Designing a nanobody against a Nocardioides cobalamin B12-binding domain-containing protein

A site that mixes oily side chains, acidic groups and open backbone poses a chemical problem: a binder must displace water while supplying partners for the polar atoms it buries. The target here, a cobalamin B12-binding domain-containing protein from Nocardioides, presented such a surface.

Target sequence: MRIIAGEPGLARALRDHGHEVIFTGGAHTVEQLVATAIQEDADLVALTGPEADDADRVTALLAEREADDIEVTVFTPDAAGLWGPTQPLADR

Starting nanobody sequence: EVQLVESGGGLVQPGRSLTLSCAASGFSLILRSSGWYRQAPGKQRELVAAINILGAYYADSVKGRFTISRDNAKNSIYLQMNSLRPEDTALYYCAAGRSYRSPDYWGQGTQVTVSS

A model of the two together, with the target as the first chain:
């Protein structure tokens, strides 16, 4: 798959699983991120850390530009730096 | 337009197996963080297994007995449940989300009952 990622650890993990990663770094606006995803014909925008707060805006802008076939997913590393699913946030 | 549909629940004897299925429409289940939750009567809902494109997670109570998997072509995830025990009796939900927080979408659930 072709995946947009701005965080180096996440990008490495995605590459190690056999994906083609378009690395953006951390200094993009939501508009620039969406434009890159469309231009690169990406399958997924992979967000983490500070970028995760933009997930709703990225999704909305992709839909506005009729590119809602591009998925948006937030990844969170565990304490060991692994990116697989973790226990959901269950704080009550 | 978004739907998650579970199937495969039923009444089985201890030690038997079941496979749960969850099919999604209106979004990519495979590209999101998705998984299976369960709720037994009088208990809180708990995460059983989850999968994303970078790995899988299992609750300690099901490790070695349950396996989560996915089928990209069918936009589906599965839970293979082996060596079922009475304490596995619960309503099982498929769920998915973009964020690591709570899932954004939930199915209606499929009942699994394990009893002699």
């Amino acid at each position: 798959m072709r995946i947009i990622a701005g965080e180096p650890g996440l990008a490495r993990a995605l590459r190690d699983h056999g994906h083609e990663v378009i690395f953006t770094g951390g200094a993009h606006t939501v508009e620039q991120l969406v434009a890159t995803a469309i231009q690169e014909d990406a399958d997924l925008v992979a967000l983490t850390g500070p970028e995760a707060d933009d997930a709703d805006r990225v999704t909305a802008l992709l839909a506005e530009r009729e590119a809602d076939d591009i998925e948006v997913t937030v990844f969170t590393p565990d304490a060991a730096g692994l990116w697989g699913p973790t226990q959901p946030l269950a704080d009550r | 337009e978004v739907q998650l549909v579970e199937s495969g629940g039923g009444l089985v004897q201890p030690g038997r197996s079941l496979t749960l299925s969850c099919a999604a429409s209106g979004f990519s289940l495979i590209l999101r963080s998705s998984g299976w939750y369960r709720q037994a009567p009088g208990k809180q809902r708990e995460l059983v297994a989850a999968i994303n494109i970078l790995g899988a997670y299992y609750a300690d109570s099901v490790k070695g007995r349950f396996t989560i998997s996915r089928d990209n072509a069918k936009n589906s995830i599965y839970l293979q449940m082996n060596s079922l025990r009475p304490e596995d009796t619960a309503l099982y939900y498929c769920a998915a989300g973009r964020s690591y927080r709570s899932p954004d979408y939930w199915g209606q659930g499929t009942q699994v009952t394990v009893s002699s």

Nothing was measured: the structures were predicted, and every effect on binding was a computed judgment of the modelled interface. Numbering ran sequentially along each chain. All mutations were in the nanobody, whose binding loops are CDR1, CDR2 and CDR3, and all contact partners named below belong to the target. Each candidate was compared with the best design up to that point, called the working design.

The first candidate changed tyrosine 100 to phenylalanine and arginine 101 to aspartate in CDR3. The tyrosine had grazed Pro88, and the arginine had rested against Leu89. The pair was expected to enhance affinity and was kept. Phe100 settled against Pro85, while Asp101 made only glancing contacts. A less polar ring may have suited the proline, although neither mutation was tested alone.

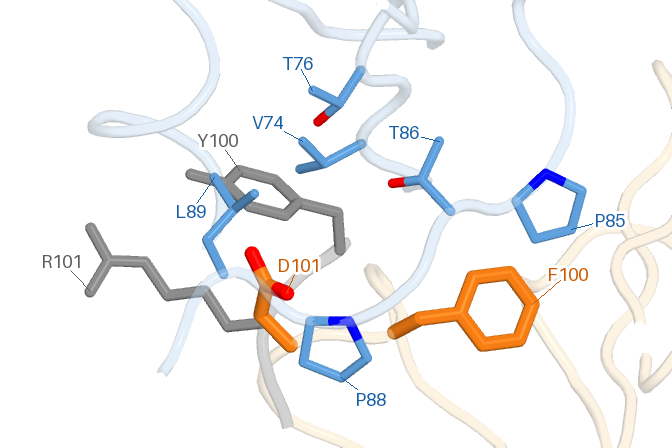
Tyrosine 100 to phenylalanine and arginine 101 to aspartate near Pro85, Pro88 and Leu89, with old side chains gray, new ones orange and target residues blue. These views use one predicted model apiece and draw its polar contacts as dashes; some don't hold up in repeat predictions, and the text doesn't count them.

Phenylalanine 100 to leucine then replaced the ring lying on Pro85. The modelled interface deteriorated. Leu100 found no steady partner, and binder Ser28 lost hold of Glu71. Leucine probably lacked the reach and flat face to cover the proline.

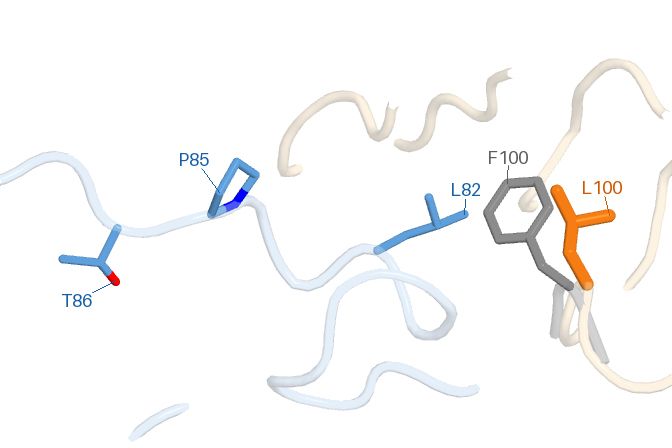
Phenylalanine 100 to leucine, beside target Leu82, Pro85 and Thr86.

Serine 33 to asparagine altered a CDR1 residue that had only brushed Thr73 and Val74. It was predicted to be advantageous and joined the working design. Asn33 hydrogen-bonded to the backbone of Val74, suggesting that the longer amide reached a strand that serine could not.

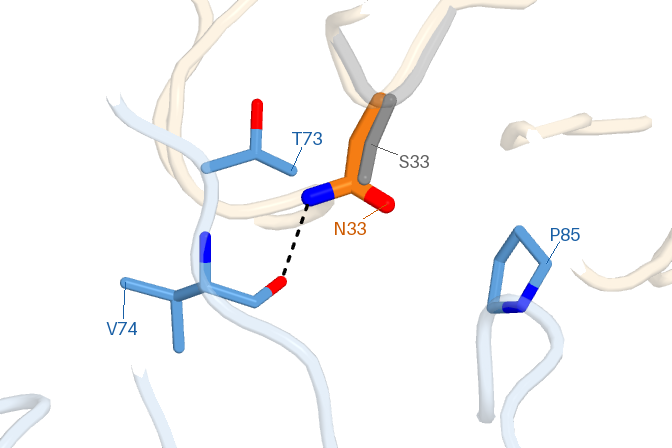
Serine 33 to asparagine, beside target Thr73 and Val74.

Leucine 54 to tryptophan came with aspartate 101 to phenylalanine. The CDR2 leucine had nestled among Ala13, Leu14, His17, Phe75 and Trp83, whereas the aspartate had no stable contact. The predicted loss was large, and the nanobody could not be placed reliably. Tryptophan may have overfilled this hydrophobic pocket.

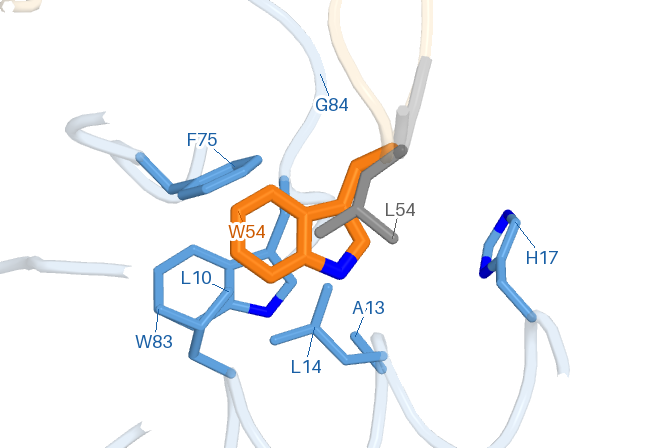
Leucine 54 to tryptophan, overlaid on the earlier pose among target Leu14, Phe75 and Trp83.

Another candidate combined leucine 31 to glutamine with isoleucine 53 to threonine. The leucine had touched Met1, Asp43 and Glu71, and the isoleucine Leu14 and Phe75. It scored far below the working design, with no dependable binding geometry. Loss of nonpolar surface was a plausible cause, but the two effects could not be separated.

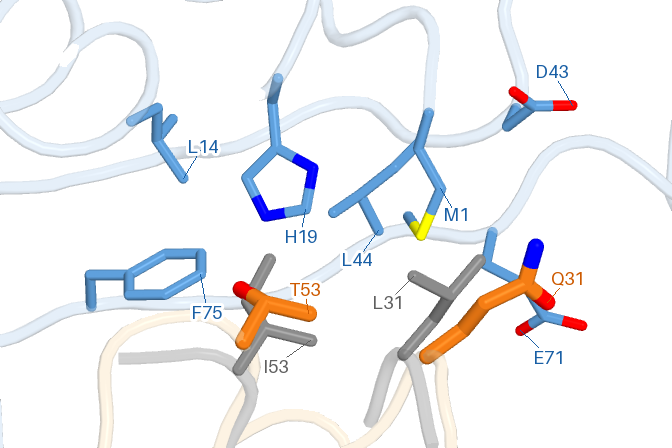
Leucine 31 to glutamine and isoleucine 53 to threonine, with target Met1, Leu14, Glu71 and Phe75.

Arginine 32 to lysine changed the side chain salt-bridged to Glu71. It was predicted to be tolerated, with no clear gain, and was not retained. Lys32 preserved the bridge and added a hydrogen bond to the Val72 backbone, so either positive group apparently served.

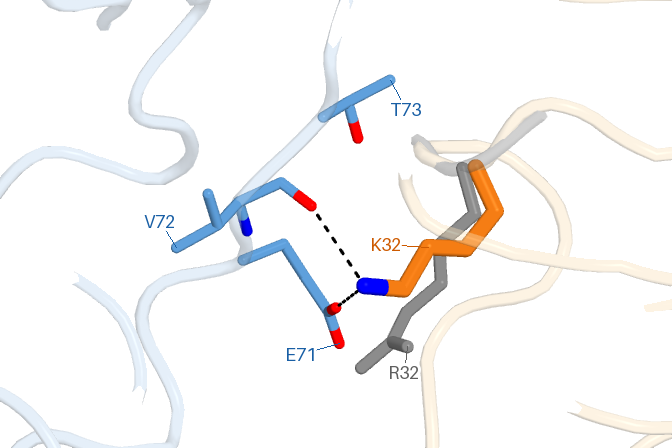
Arginine 32 to lysine, beside target Glu71 and Val72.

Alanine 50 to valine, leucine 54 to isoleucine, phenylalanine 100 to tryptophan and aspartate 101 to isoleucine were made together. The alanine had met Pro85, the leucine the pocket, and the phenylalanine Pro85, Thr86 and Gln87; the aspartate was free. The modelled interface deteriorated sharply. Val50 and Trp100 still touched Pro85 and Ile101 stayed unengaged, but Ile54 lost Ala13 and His17 while gaining Gly84. Branching nearer the backbone may have fitted the pocket poorly.

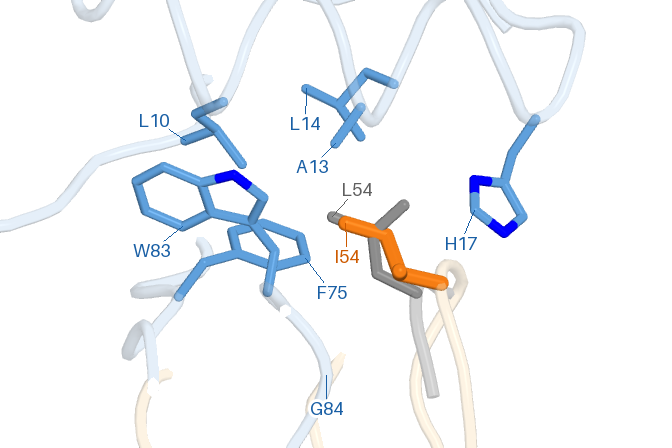
Leucine 54 to isoleucine, among target Ala13, Leu14, His17 and Phe75.

Tyrosine 57 to histidine exchanged a CDR2 ring lying along Pro85, Thr86 and Gln87. This was expected to reduce affinity. The nanobody shifted, bringing His57 to Ala79 and Ala80 and binder Tyr37 to Trp83 and Gly84. These contacts apparently did not compensate for those given up.

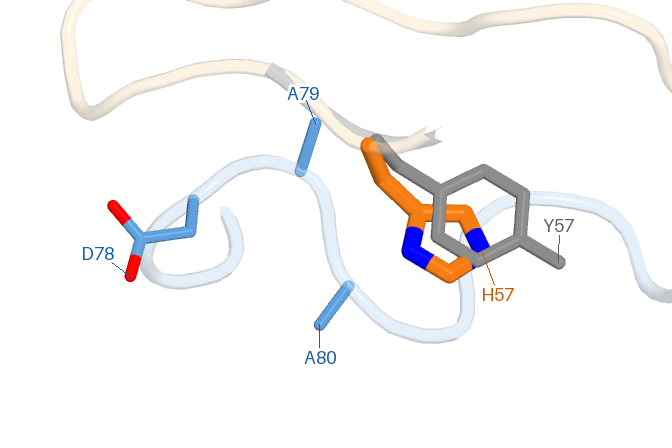
Tyrosine 57 to histidine near target Ala79 and Ala80, with the old binder overlaid on the new pose.

The next candidate carried serine 28 to tyrosine, glycine 55 to histidine, arginine 98 to alanine and phenylalanine 100 to tryptophan. The serine had contacted Glu71, and the glycine and phenylalanine lay by Pro85. The arginine had leaned on Val72 and hydrogen-bonded to Thr59 and, backbone to backbone, Val74. A large predicted loss followed, without a trustworthy complex. Removing the arginine side chain was one possible cause among several.

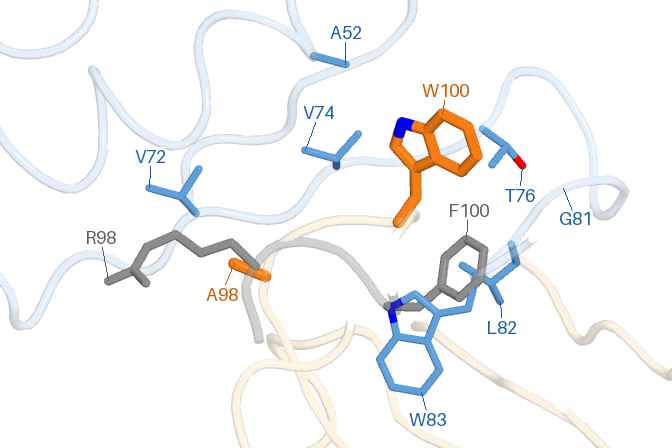
Arginine 98 to alanine and phenylalanine 100 to tryptophan, with target Val72, Val74 and Trp83.

Leucine 31 to isoleucine, leucine 54 to aspartate, phenylalanine 100 to tyrosine and aspartate 101 to asparagine altered, respectively, a Met1 contact, the pocket residue, a Pro85 contact and a free position. The set was predicted to be severely damaging, and no convincing arrangement emerged. Burying a carboxylate in the oily pocket would probably have been costly.

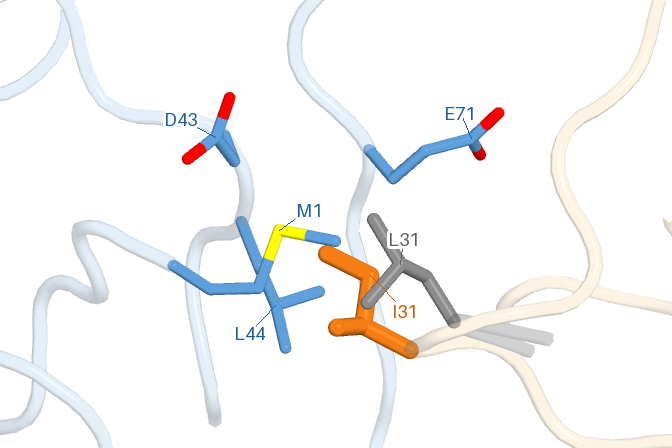
Leucine 31 to isoleucine, overlaid on the earlier pose near target Met1, Asp43 and Glu71.

Serine 28 to threonine, leucine 31 to phenylalanine and arginine 32 to lysine, all at residues touching Glu71, were joined by alanine 50 to histidine beside Pro85. The candidate scored below the working design. In a shifted pose, Phe31 additionally reached Leu44 and Lys32 kept the salt bridge, but Thr28 and His50 were disengaged. The added bulk may have displaced the loops.

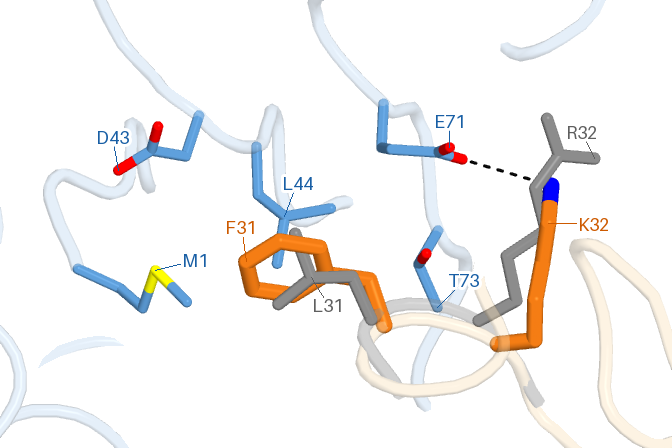
Leucine 31 to phenylalanine and arginine 32 to lysine, with target Met1, Leu44 and Glu71.

Serine 28 to glycine was paired with alanine 56 to tyrosine. The serine had bonded to Glu71 through its backbone, and the alanine had skimmed Pro85. The result was a predicted loss. Gly28 let go of the target, perhaps through greater flexibility, and Tyr56 made little more contact than alanine.

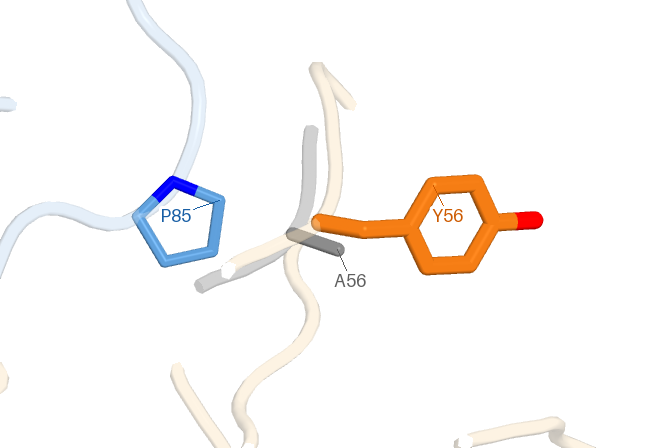
Alanine 56 to tyrosine, beside target Pro85.

Leucine 31 to glycine removed the side chain resting on Met1, Asp43 and Glu71. The mutation was expected to reduce affinity. Its backbone hydrogen bond to Thr73 survived, so lost packing was the likely cost in this setting.

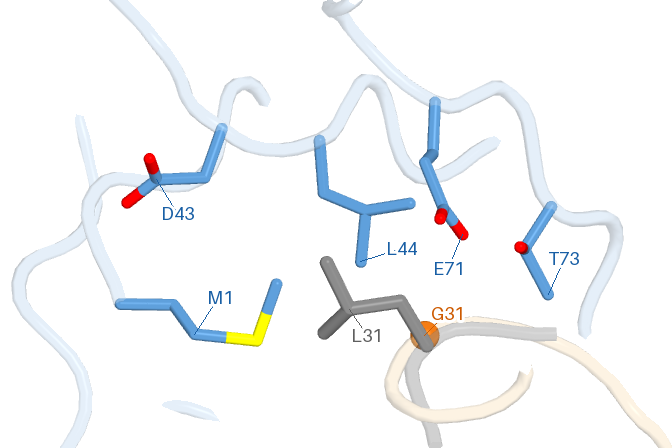
Leucine 31 to glycine, with target Met1, Asp43, Glu71 and Thr73.

Serine 99 to isoleucine and phenylalanine 100 to asparagine changed a light contact with Val74 and the ring covering Pro85 through Gln87. The modelled interface deteriorated greatly. The nanobody adopted a different pose in which both new residues made only faint contacts. Losing the ring may have contributed, as it seemed to with leucine.

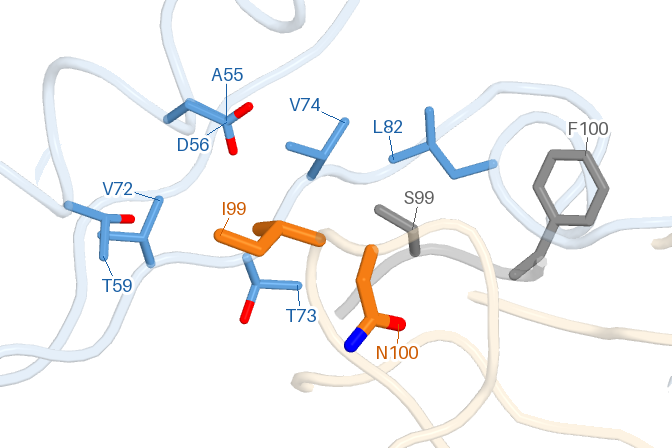
Serine 99 to isoleucine and phenylalanine 100 to asparagine near target Val74 and Leu82, with the old binder overlaid on the new pose.

Asparagine 52 to aspartate, leucine 54 to glutamine, tyrosine 57 to phenylalanine and aspartate 101 to asparagine followed. Asn52 had touched Phe75, Gly84 and Pro85 and bonded to the Trp83 backbone; the leucine filled the pocket, the tyrosine lay along Pro85, and the aspartate was free. This candidate scored far below the working design, and its placement was uncertain. New charge and polarity around the pocket were plausible causes.

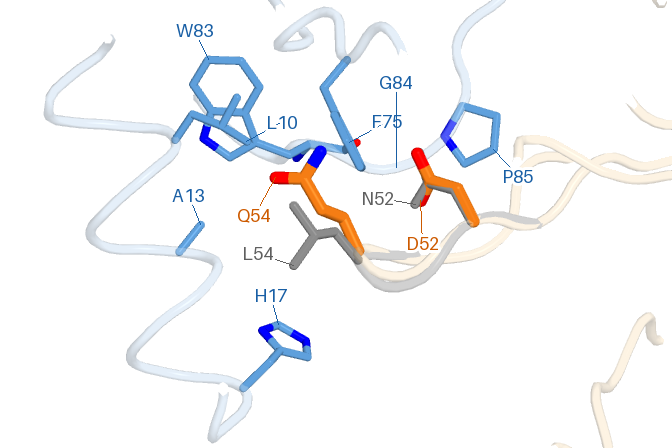
Asparagine 52 to aspartate and leucine 54 to glutamine, overlaid on the earlier pose near target Phe75 and Trp83.

Leucine 31 to glycine and arginine 32 to lysine were then combined with alanine 56 to valine and tyrosine 57 to aspartate. The first two residues had engaged Glu71, while the alanine had grazed Pro85 and the tyrosine had covered it. The combination was predicted to be advantageous and became the working design. Gly31 and Lys32 kept the Thr73 bond and the salt bridge, Val56 brushed Leu82, and both Asp57 and binder framework Leu47 met Leu89. Since Gly31 alone had been unfavorable and Lys32 neutral, the gain probably involved the CDR2 mutations or their interplay with these two.

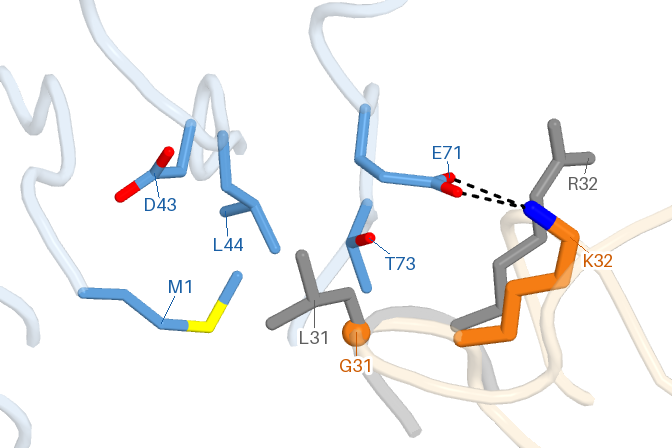
Leucine 31 to glycine and arginine 32 to lysine, with target Met1, Glu71 and Thr73.

Isoleucine 30 to lysine, asparagine 52 to tyrosine, aspartate 57 to tyrosine and arginine 98 to phenylalanine came next. The first three had met Glu71 (lightly), Phe75 and Leu89, respectively. The arginine by now also bonded to the Ala55 backbone and formed a salt bridge with Asp56. Affinity was expected to fall steeply, and no reliable pose was found. Phenylalanine could not replace arginine's polar side-chain contacts, which may explain part of the loss.

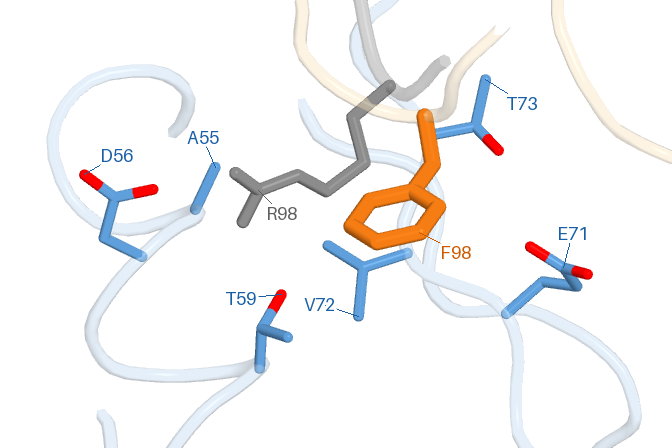
Arginine 98 to phenylalanine, overlaid on the earlier pose near target Ala55, Asp56 and Thr59.

Glycine 31 to serine and glycine 55 to alanine added side chains to residues that had bonded to Thr73 and skimmed Leu82. The pair was predicted to be damaging. Ser31 reached Leu44 and Ala55 lay loosely by Trp83 through Pro85, while binder Asp57 lost Leu89. The contacts did not clearly explain the result.

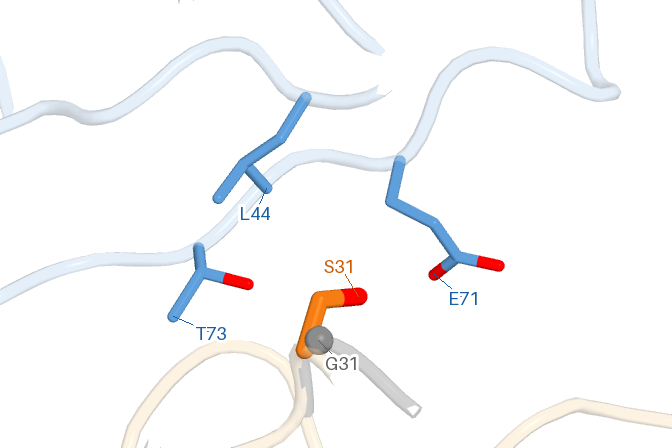
Glycine 31 to serine, beside target Leu44, Glu71 and Thr73.

Glycine 31 to serine was also tried with valine 56 to threonine, aspartate 57 to asparagine and phenylalanine 100 to tyrosine. The first three had lain by Thr73, Leu82 and Leu89, and the phenylalanine no longer had a steady partner. The candidate scored about level with the working design and was not adopted. The pose shifted, with Ser31 touching Met1 and Leu44, and Asn57 and Tyr100 engaging Pro85. These gains may have balanced the lost Leu89 contacts.

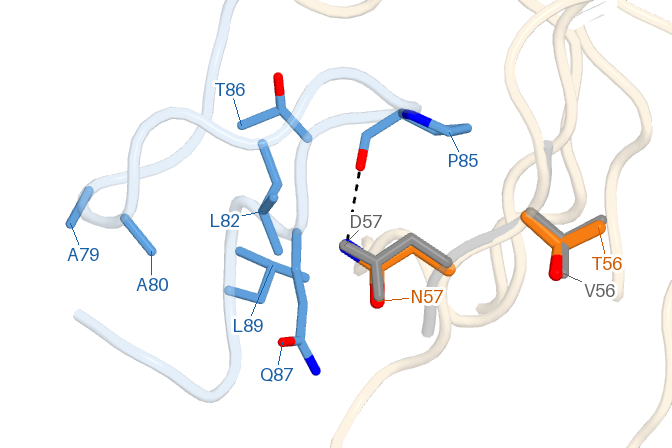
Valine 56 to threonine and aspartate 57 to asparagine, with target Leu82, Pro85 and Leu89.

The best design overall therefore carried Gly31, Lys32, Asn33, Val56, Asp57, Phe100 and Asp101. It scored far above the starting nanobody, and its interface was predicted with confidence.

Final sequence: EVQLVESGGGLVQPGRSLTLSCAASGFSLIGKNSGWYRQAPGKQRELVAAINILGVDYADSVKGRFTISRDNAKNSIYLQMNSLRPEDTALYYCAAGRSFDSPDYWGQGTQVTVSS

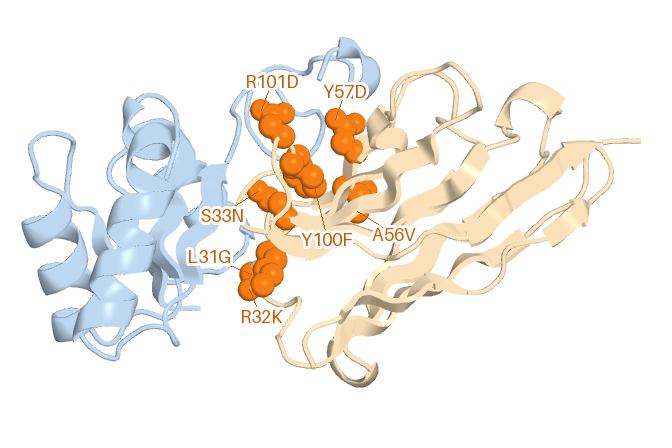
The final complex, with the target pale blue, the nanobody pale orange and side chains that differ from the start as orange spheres.

The predictions favored a binder that gave polar partners to the target strand from Glu71 to Val74. On the nanobody, this meant a backbone hydrogen bond from position 31, a positive charge at 32 and asparagine at 33, the only mutation shown to help on its own. Binder Arg98 linked that strand to the target helix bearing Asp56 and Thr59. Nearby, binder Asn52, Ile53 and Leu54 covered the hydrophobic patch around target Leu14 and Phe75, and binder Leu47 and Asp57 met target Leu89.

The predictions disfavored every candidate that replaced binder Asn52, Ile53, Leu54 or Arg98, although each included other mutations. Extra bulk, altered branching or polarity at position 54 seemed especially worth avoiding. Position 100 fared best with phenylalanine, and poorly with leucine, even though the ring ended without a steady contact. The preferred side chains at 31 and 57 appeared to depend on the accompanying mutations and were best judged in combination.